# Substitutions in a minibinder against a PadR family regulator

The target is a PadR family transcriptional regulator from Evtepia sp., possibly just one domain of it. Every structure and binding effect described here is predicted by computation, not measured.

Target sequence: MKKDAPVPTAARKKKKASPSRFQVSMKKATTEMLTLFLLRQKPMYTYEMIQSIEQLSGGVISFHNLYLATYRLQDDKYIQEAYQELSEDNRTRIYFSITPEGSQYLDQLIQEYRTFTQTIEDIFQREPIDLGETPPLLTTPPE

Starting design: QSLKYRQSLLLSEIAGEEAEEKGMDPADALEPHLTPEFIRDLAEYFGVTDEQARATADQYLREQRQ

In silico complex, binder last:
């Protein structure tokens, strides 16, 4: 009776789609937090961080703009150059590490993220919401 | 020093790291990163227009390919 296996053809077509505005905003909002999280684990260079995020997310998150994020975080002193390594082509590979200020900033970002997402989930859990004729009174100060 | 110079340094780092990891020419490694989204991010950070940021990136690619 059931024999309609979805064909992979639709999945292949979708991998060429431009990201939605929502996806763009979510990547921007999480780039610094994920970068700081990785650098709190160990020193890493930027391409290594890009690869790590892709692997950890199972390919769901792909950050091709981490180079600007590392540049920005370094400007703000949340990360610093830890050491350099010469490649086979005699190019310098720069490893970054998180600073104490960066680690505090990461804790703040994680807390803000958790609060924000929980607040949104709490709104969704109120469905259905009565937005009918009279809005609820949110504050009526006593005396 | 100049906003153009600072942008070029960032582009050079991307080009170099990507080329090393992928075994390809630096300009060819950099060019896929120059999406409209990335150009917007560069423009915002460096305080220039999208057109200026694109022009600087295109000039960088030209110079690397000479």

This 66-residue minibinder sits mainly on its first and third helices. In helix 1, Leu10, Ile14, Glu17 and Glu18 gather around the target's Tyr67, while Glu21 reaches the target's Tyr45, Tyr47 and Arg93. In helix 3, Leu42, Tyr45 and Phe46 cover the target's Leu68 and Tyr71. Both chains have a Tyr45, so watch which is meant. Each design is compared with the parent, the best design so far, which is initially the starting design.

1. The first substitution is histidine 33 to arginine, in helix 2, where the histidine rests against the target's His64. The predicted effect on binding is detrimental. The variant cannot be placed on the target with confidence, so no contacts explain the loss.

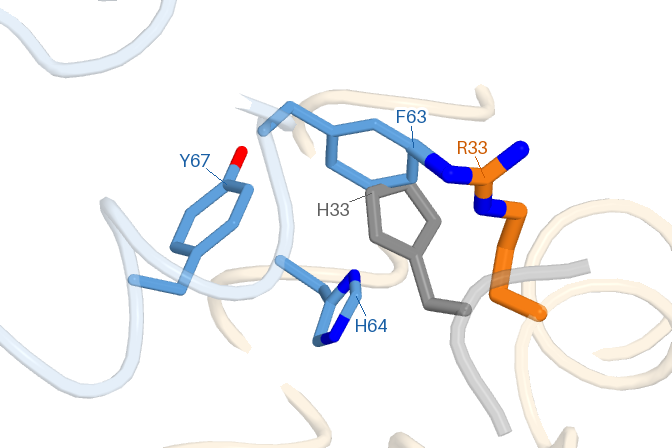
Histidine 33 to arginine near the target's Phe63, His64 and Tyr67, with the old side chain gray, the new one orange and target residues blue. Here and below, any dashes link polar atoms that lie close in one sampled model; some don't hold up in repeat predictions, and the text doesn't count them.

2. Next come glutamate 21 to isoleucine and glutamate 44 to tryptophan. Glu21 hydrogen-bonds to the target's Tyr45, lies against its Tyr47 and forms a salt bridge with its Arg93; Glu44 makes no lasting contact. The pair yields a looser predicted binder, with no reliable pose. Isoleucine cannot make those polar bonds, though either substitution could be responsible.

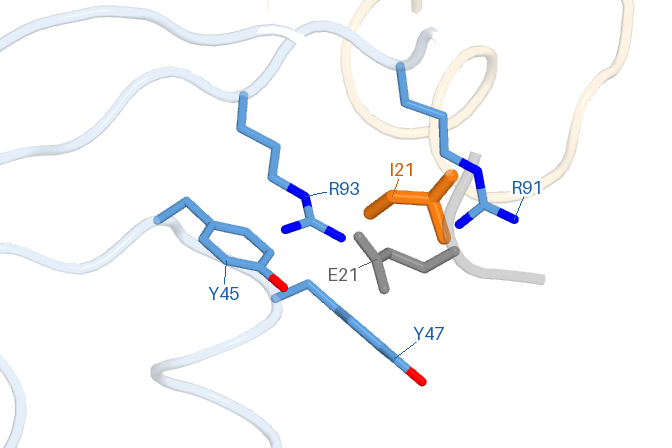
Glutamate 21 to isoleucine, with the target's Tyr45, Tyr47, Arg91 and Arg93.

3. Glutamate 37 to tyrosine changes a helix 3 residue that only grazes the target's Val24. This binder is expected to engage the target less tightly than the parent does. Its placement is uncertain, and so small an original contact does not explain why.

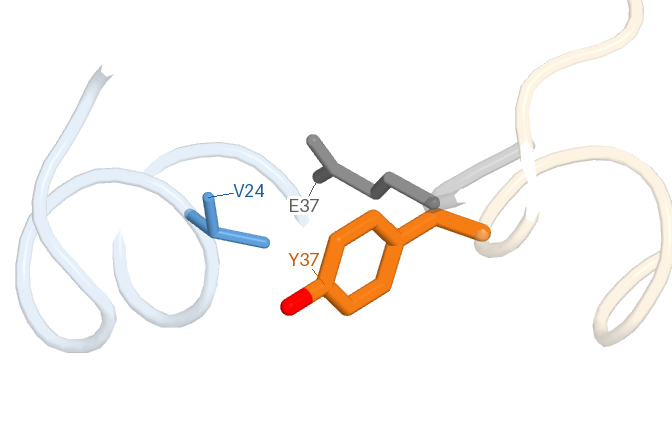
Glutamate 37 to tyrosine, with the target's Val24.

4. Glutamate 21 to tyrosine accompanies phenylalanine 46 to valine. Glu21 touches the target's Tyr45, Tyr47 and Arg93, and Phe46 its Tyr71. The computed verdict is detrimental. No dependable pose emerges, and the loss of a charge cannot be separated from the loss of a ring.

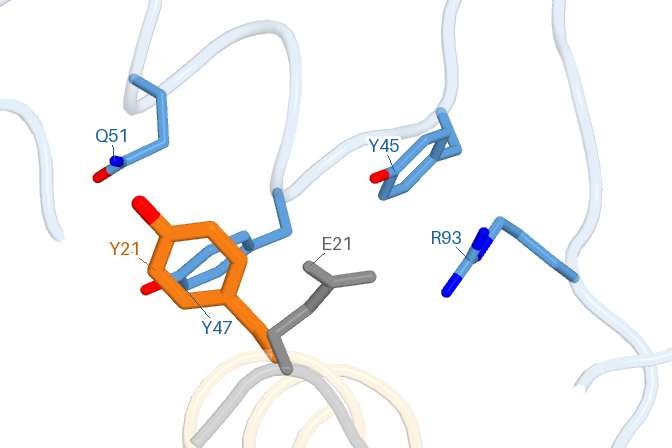
Glutamate 21 to tyrosine, overlaid on the parent's pose, with the target's Tyr45, Tyr47, Gln51 and Arg93.

5. This design combines arginine 6 to glutamine with leucine 10 to arginine. Arg6 forms a salt bridge with the target's Asp75, and Leu10 nestles among its Tyr67, Leu68 and Tyr71. Together they yield a looser modelled binder, without a trustworthy pose. Burying a charge in that hydrophobic patch is probably costly, but the missing salt bridge may also count.

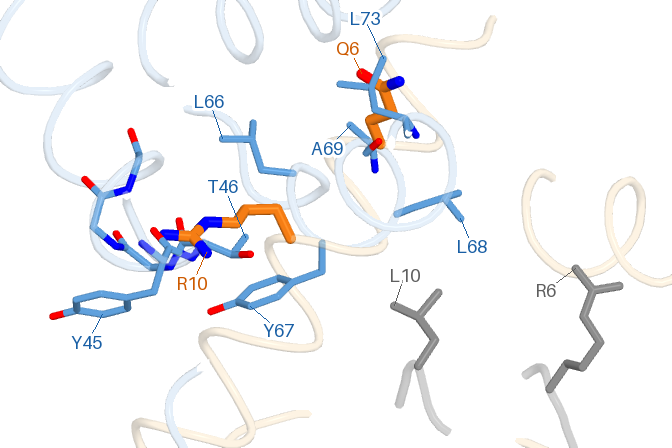
Leucine 10 to arginine and arginine 6 to glutamine, overlaid on the parent's pose, with target residues including Tyr47, Tyr67 and Leu68.

6. Glutamate 21 to aspartate is paired with tyrosine 45 to tryptophan. Glu21 meets the target's Tyr45, Tyr47 and Arg93; the binder's Tyr45 covers the target's Leu68, Tyr71 and Arg72 and hydrogen-bonds to its Asp75. Predicted engagement is less tight than the parent's, and the pose is unresolved. Aspartate may fall short, or tryptophan may fit poorly.

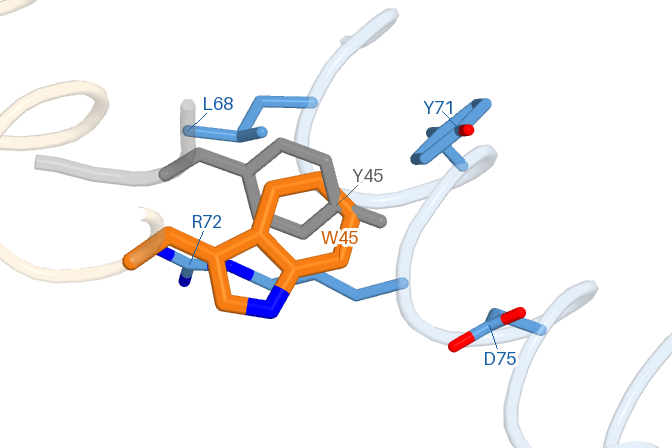
Tyrosine 45 to tryptophan, with the target's Leu68, Tyr71, Arg72 and Asp75.

7. Arginine 40 to glutamate reverses the charge of a helix 3 residue with no persistent target contact. The predicted effect is strongly beneficial, and this design becomes the parent. Glu40 makes no lasting contact either. Elsewhere, Glu13 gains the target's Tyr67 and a hydrogen bond to its Tyr71, Glu17 gains its Tyr47, and Phe46 leaves its Tyr71. Direct contacts do not explain the gain; negative charge may simply suit a surface bearing the target's Lys28 and Arg72.

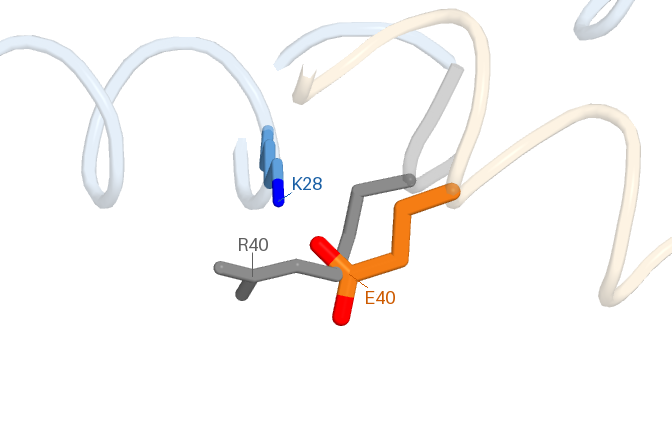
Arginine 40 to glutamate, with the target's Lys28.

8. Glutamate 13 to histidine alters the helix 1 residue now touching the target's Tyr67 and hydrogen-bonding to its Tyr71. It yields a binder predicted to match the parent, which stays. Histidine keeps both interactions and adds contact with the target's Ile94, while Leu10 loses the target's Tyr67. Gains and losses may cancel.

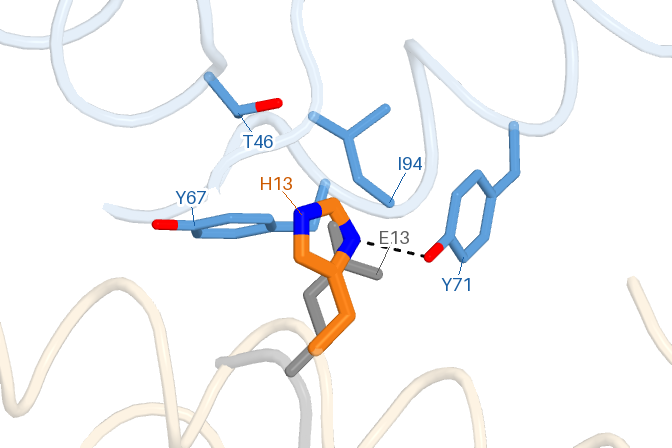
Glutamate 13 to histidine, with the target's Thr46, Tyr67, Tyr71 and Ile94.

9. Glutamate 21 to histidine comes with leucine 42 to valine. Glu21 still contacts the target's Tyr45, Tyr47 and Arg93, and Leu42 its Leu68. This binder is predicted to engage more tightly and becomes the parent, carrying both substitutions alongside Glu40. His21 keeps the hydrogen bond and touches both tyrosines, Glu17 picks up a salt bridge to the target's Arg93, and Val42 still reaches the target's Leu68. A polar ring plausibly suits the tyrosine pair, though the credit cannot be divided.

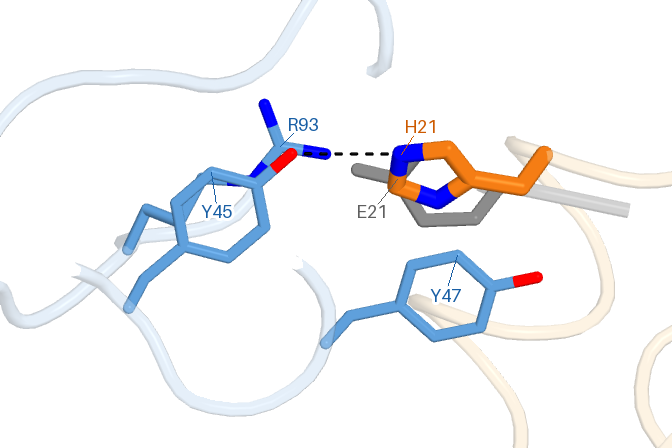
Glutamate 21 to histidine, with the target's Tyr45, Tyr47 and Arg93.

10. Glutamate 18 to aspartate and phenylalanine 38 to leucine shrink residues that lean on the target's Tyr47 and Asn65, respectively. The modelled verdict is detrimental. Both replacements only brush their partners, and His21 loses its hold on the target's Tyr45. Reach probably matters at one or both positions.

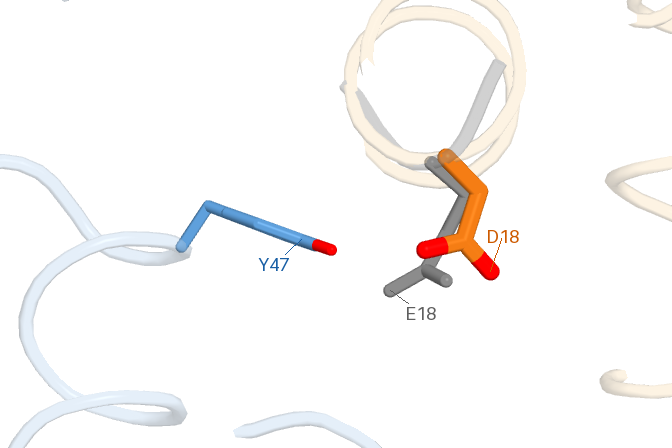
Glutamate 18 to aspartate, with the target's Tyr47.

11. Tyrosine 45 to asparagine replaces the binder's ring that spans the target's Leu68, Tyr71, Arg72 and Asp75, hydrogen-bonding to the last. It yields a far looser predicted binder. Asparagine touches Leu68 and hydrogen-bonds to Arg72 but misses the other two, and new salt bridges elsewhere do not compensate. This site seems to need both tyrosine's breadth and a well-placed polar tip.

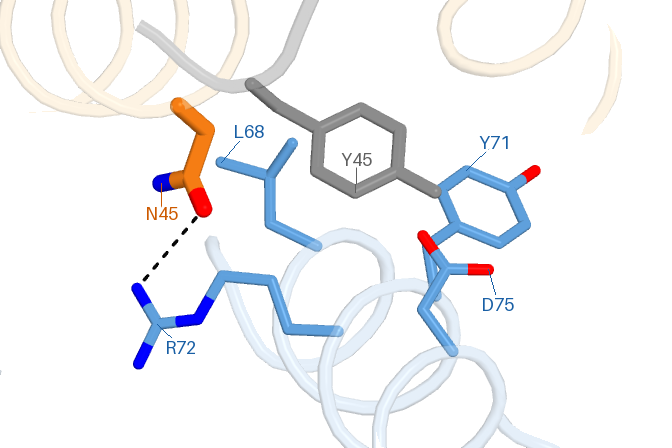
Tyrosine 45 to asparagine, with the target's Leu68, Tyr71, Arg72 and Asp75.

12. Lysine 22 to valine joins histidine 33 to serine. Lys22 skims the target's Tyr47; His33 lies against its His64 and hydrogen-bonds to that residue's backbone. The binder is expected to engage about as tightly as the parent, which is kept. Val22 makes no lasting contact and Ser33 hardly any. These contacts appear dispensable here, although arginine at 33 fared poorly in the starting design.

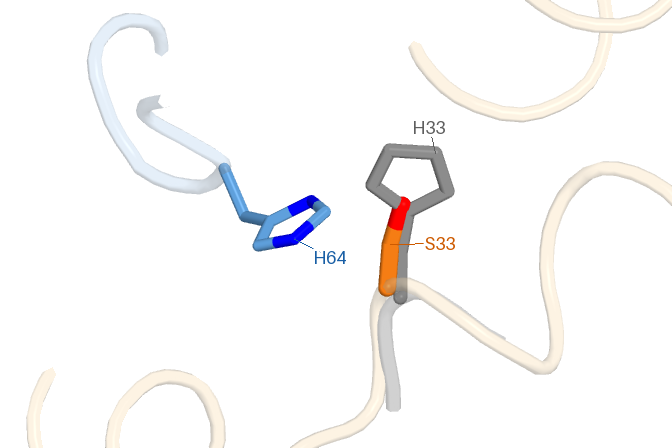
Histidine 33 to serine, with the target's His64.

13. Histidine 21 to glycine removes the side chain that touches the target's Tyr45 and Tyr47 and hydrogen-bonds to the former. The predicted effect is detrimental. Only a faint contact with Tyr47 survives, and Gly16 and Glu17 lose contacts with the target's Arg91. The ring probably anchors this end of helix 1, and glycine may also weaken the helix.

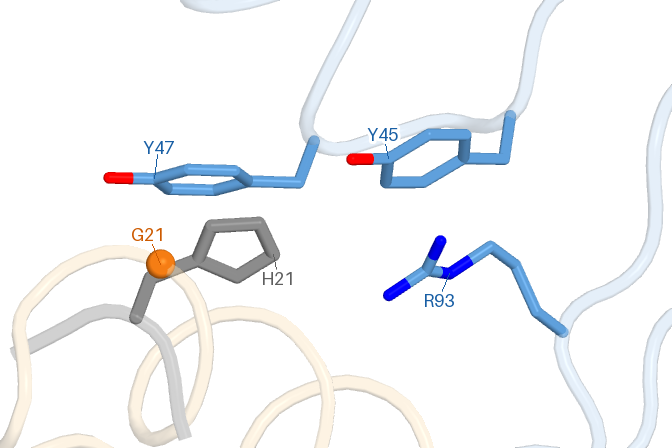
Histidine 21 to glycine, with the target's Tyr45, Tyr47 and Arg93.

14. Glutamate 18 to phenylalanine is combined with tyrosine 45 to isoleucine. Glu18 touches the target's Tyr47, while the binder's Tyr45 spans the target's Leu68, Tyr71, Arg72 and Asp75. The pair yields a much looser computed binder. Phe18 adds the target's Ile50 and Tyr67; Ile45 keeps three partners but loses Asp75 and its hydrogen bond. That echoes design 11, although Phe18 may share the blame.

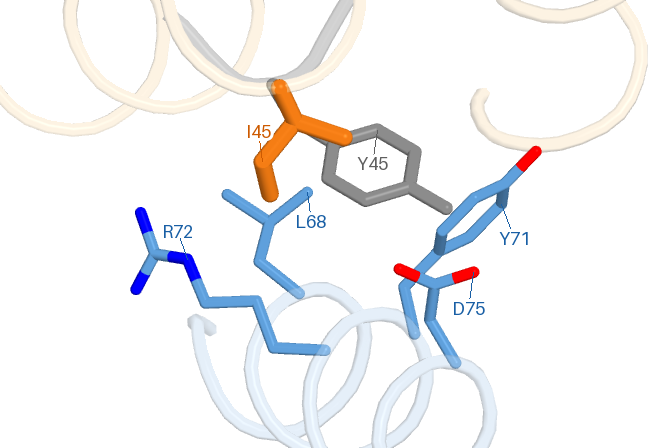
Tyrosine 45 to isoleucine, with the target's Leu68, Tyr71, Arg72 and Asp75.

15. Histidine 21 to phenylalanine swaps the ring that meets the target's Tyr47 and hydrogen-bonds to its Tyr45. This binder is predicted to engage less tightly than the parent does. Phenylalanine touches both tyrosines but cannot make the hydrogen bond, and Glu17 loses its salt bridge to the target's Arg91. Together with design 13, this suggests that histidine's polarity matters, not just its bulk.

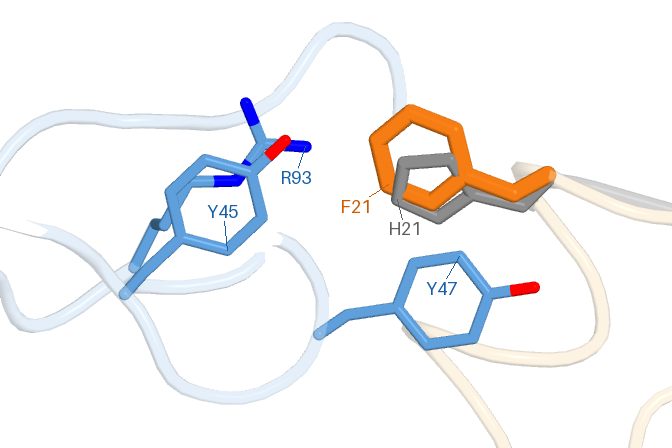
Histidine 21 to phenylalanine, with the target's Tyr45, Tyr47 and Arg93.

16. Glutamate 13 to proline and glycine 16 to alanine both fall in helix 1. Glu13 rests on the target's Tyr67, and the Gly16 backbone hydrogen-bonds to its Arg91. The computed verdict is detrimental. Both new residues make only glancing contacts, and Arg91 loses that bond and its salt bridge with the binder's Glu17. Proline may distort the helix, or alanine may crowd the close approach.

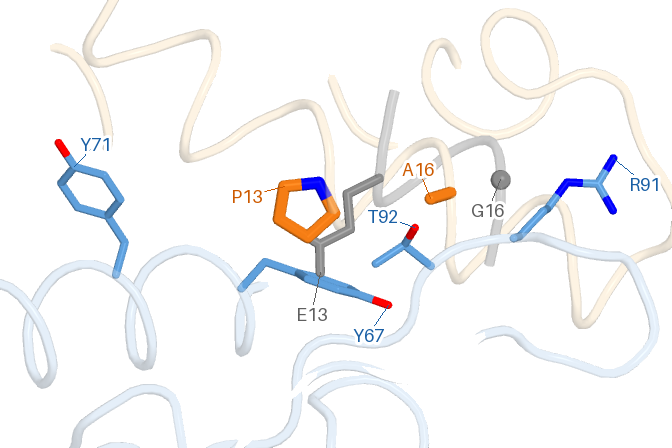
Glutamate 13 to proline and glycine 16 to alanine, with the target's Tyr67, Tyr71, Arg91 and Thr92.

17. Glutamate 13 to asparagine accompanies aspartate 41 to glutamate. Glu13 touches the target's Tyr67; Asp41 touches its Leu68 and holds its Arg72 through a salt bridge and a backbone hydrogen bond. The pair yields a far looser predicted binder. Asn13 keeps its contact, but Glu41 abandons both partners for the target's Lys28, and Gly16 and Glu17 lose the target's Arg91. The longer acid is a plausible culprit, though it is never tested alone.

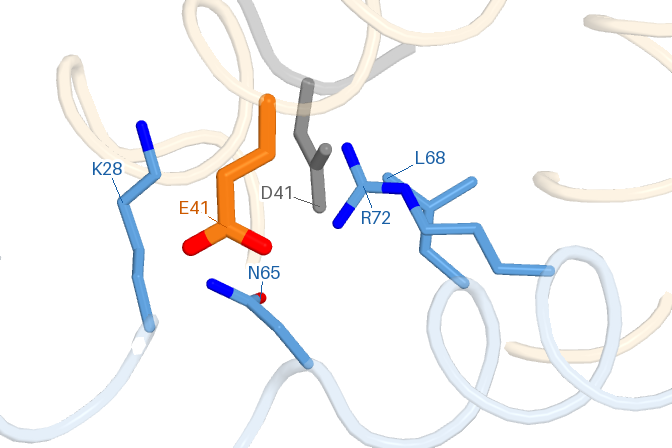
Aspartate 41 to glutamate, with the target's Lys28, Asn65, Leu68 and Arg72.

18. Glutamate 13 to arginine reverses the charge beside the target's Tyr67. This binder is expected to engage less tightly than the parent does. Arg13 leaves that ring, hydrogen-bonding to the target's Thr70 and touching its Phe96, while Leu10 and Glu17 lose contacts. The long, positive side chain may shift helix 1 from its seat.

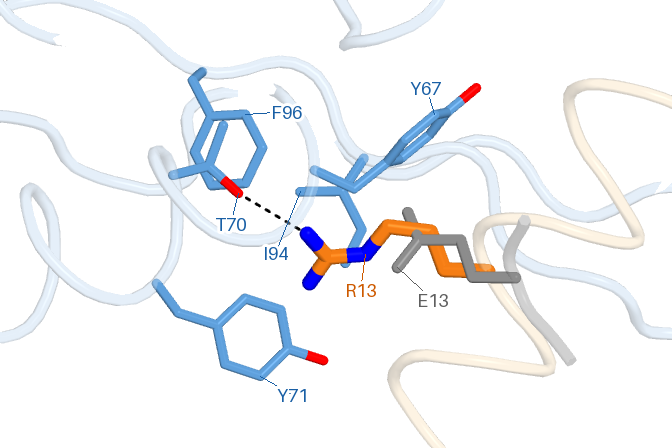
Glutamate 13 to arginine, with the target's Tyr67, Thr70, Tyr71, Ile94 and Phe96.

The best overall is design 9, which carries arginine 40 to glutamate, glutamate 21 to histidine and leucine 42 to valine. It is predicted to bind far better than the starting design, with a confidently modelled interface.

Final design: QSLKYRQSLLLSEIAGEEAEHKGMDPADALEPHLTPEFIEDVAEYFGVTDEQARATADQYLREQRQ

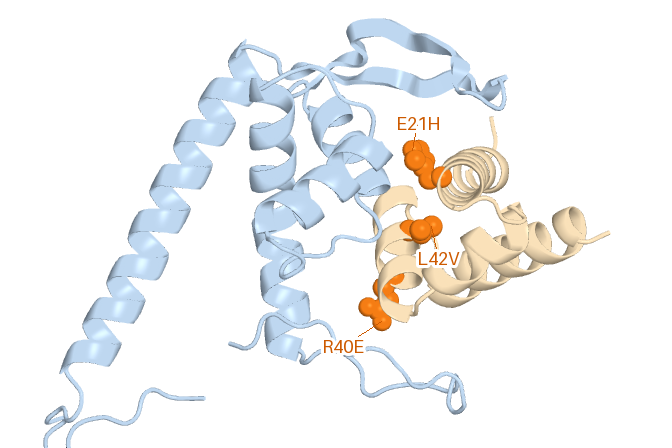
The whole final complex, with the target pale blue, the binder pale orange and side chains that differ from the start as orange spheres.

On the target's helical patch of Tyr67, Leu68 and Tyr71, the predictions favor hydrophobic cover, supplied by the binder's Leu10, Ile14 and Val42. Beside it they favor tyrosine at binder position 45, reaching the target's Asp75, and probably a short acid at 41 for its Arg72. At the target's Tyr45 and Tyr47, they favor a hydrogen-bonding ring, histidine, at position 21. The binder's Gly16, Glu17 and Glu20 hold the target's Arg91, the two acids also hold its Arg93, and position 40 does much better as glutamate than as arginine. Histidine at 13 and serine at 33 appear tolerated.

The predictions argue against arginine at 13 or 33, glycine or phenylalanine at 21, tyrosine at 37, and replacing the binder's Tyr45. Less certainly, because these come only from paired substitutions, they discourage a charge at 10, proline at 13, shorter side chains at 18 and 38, and a longer one at 41.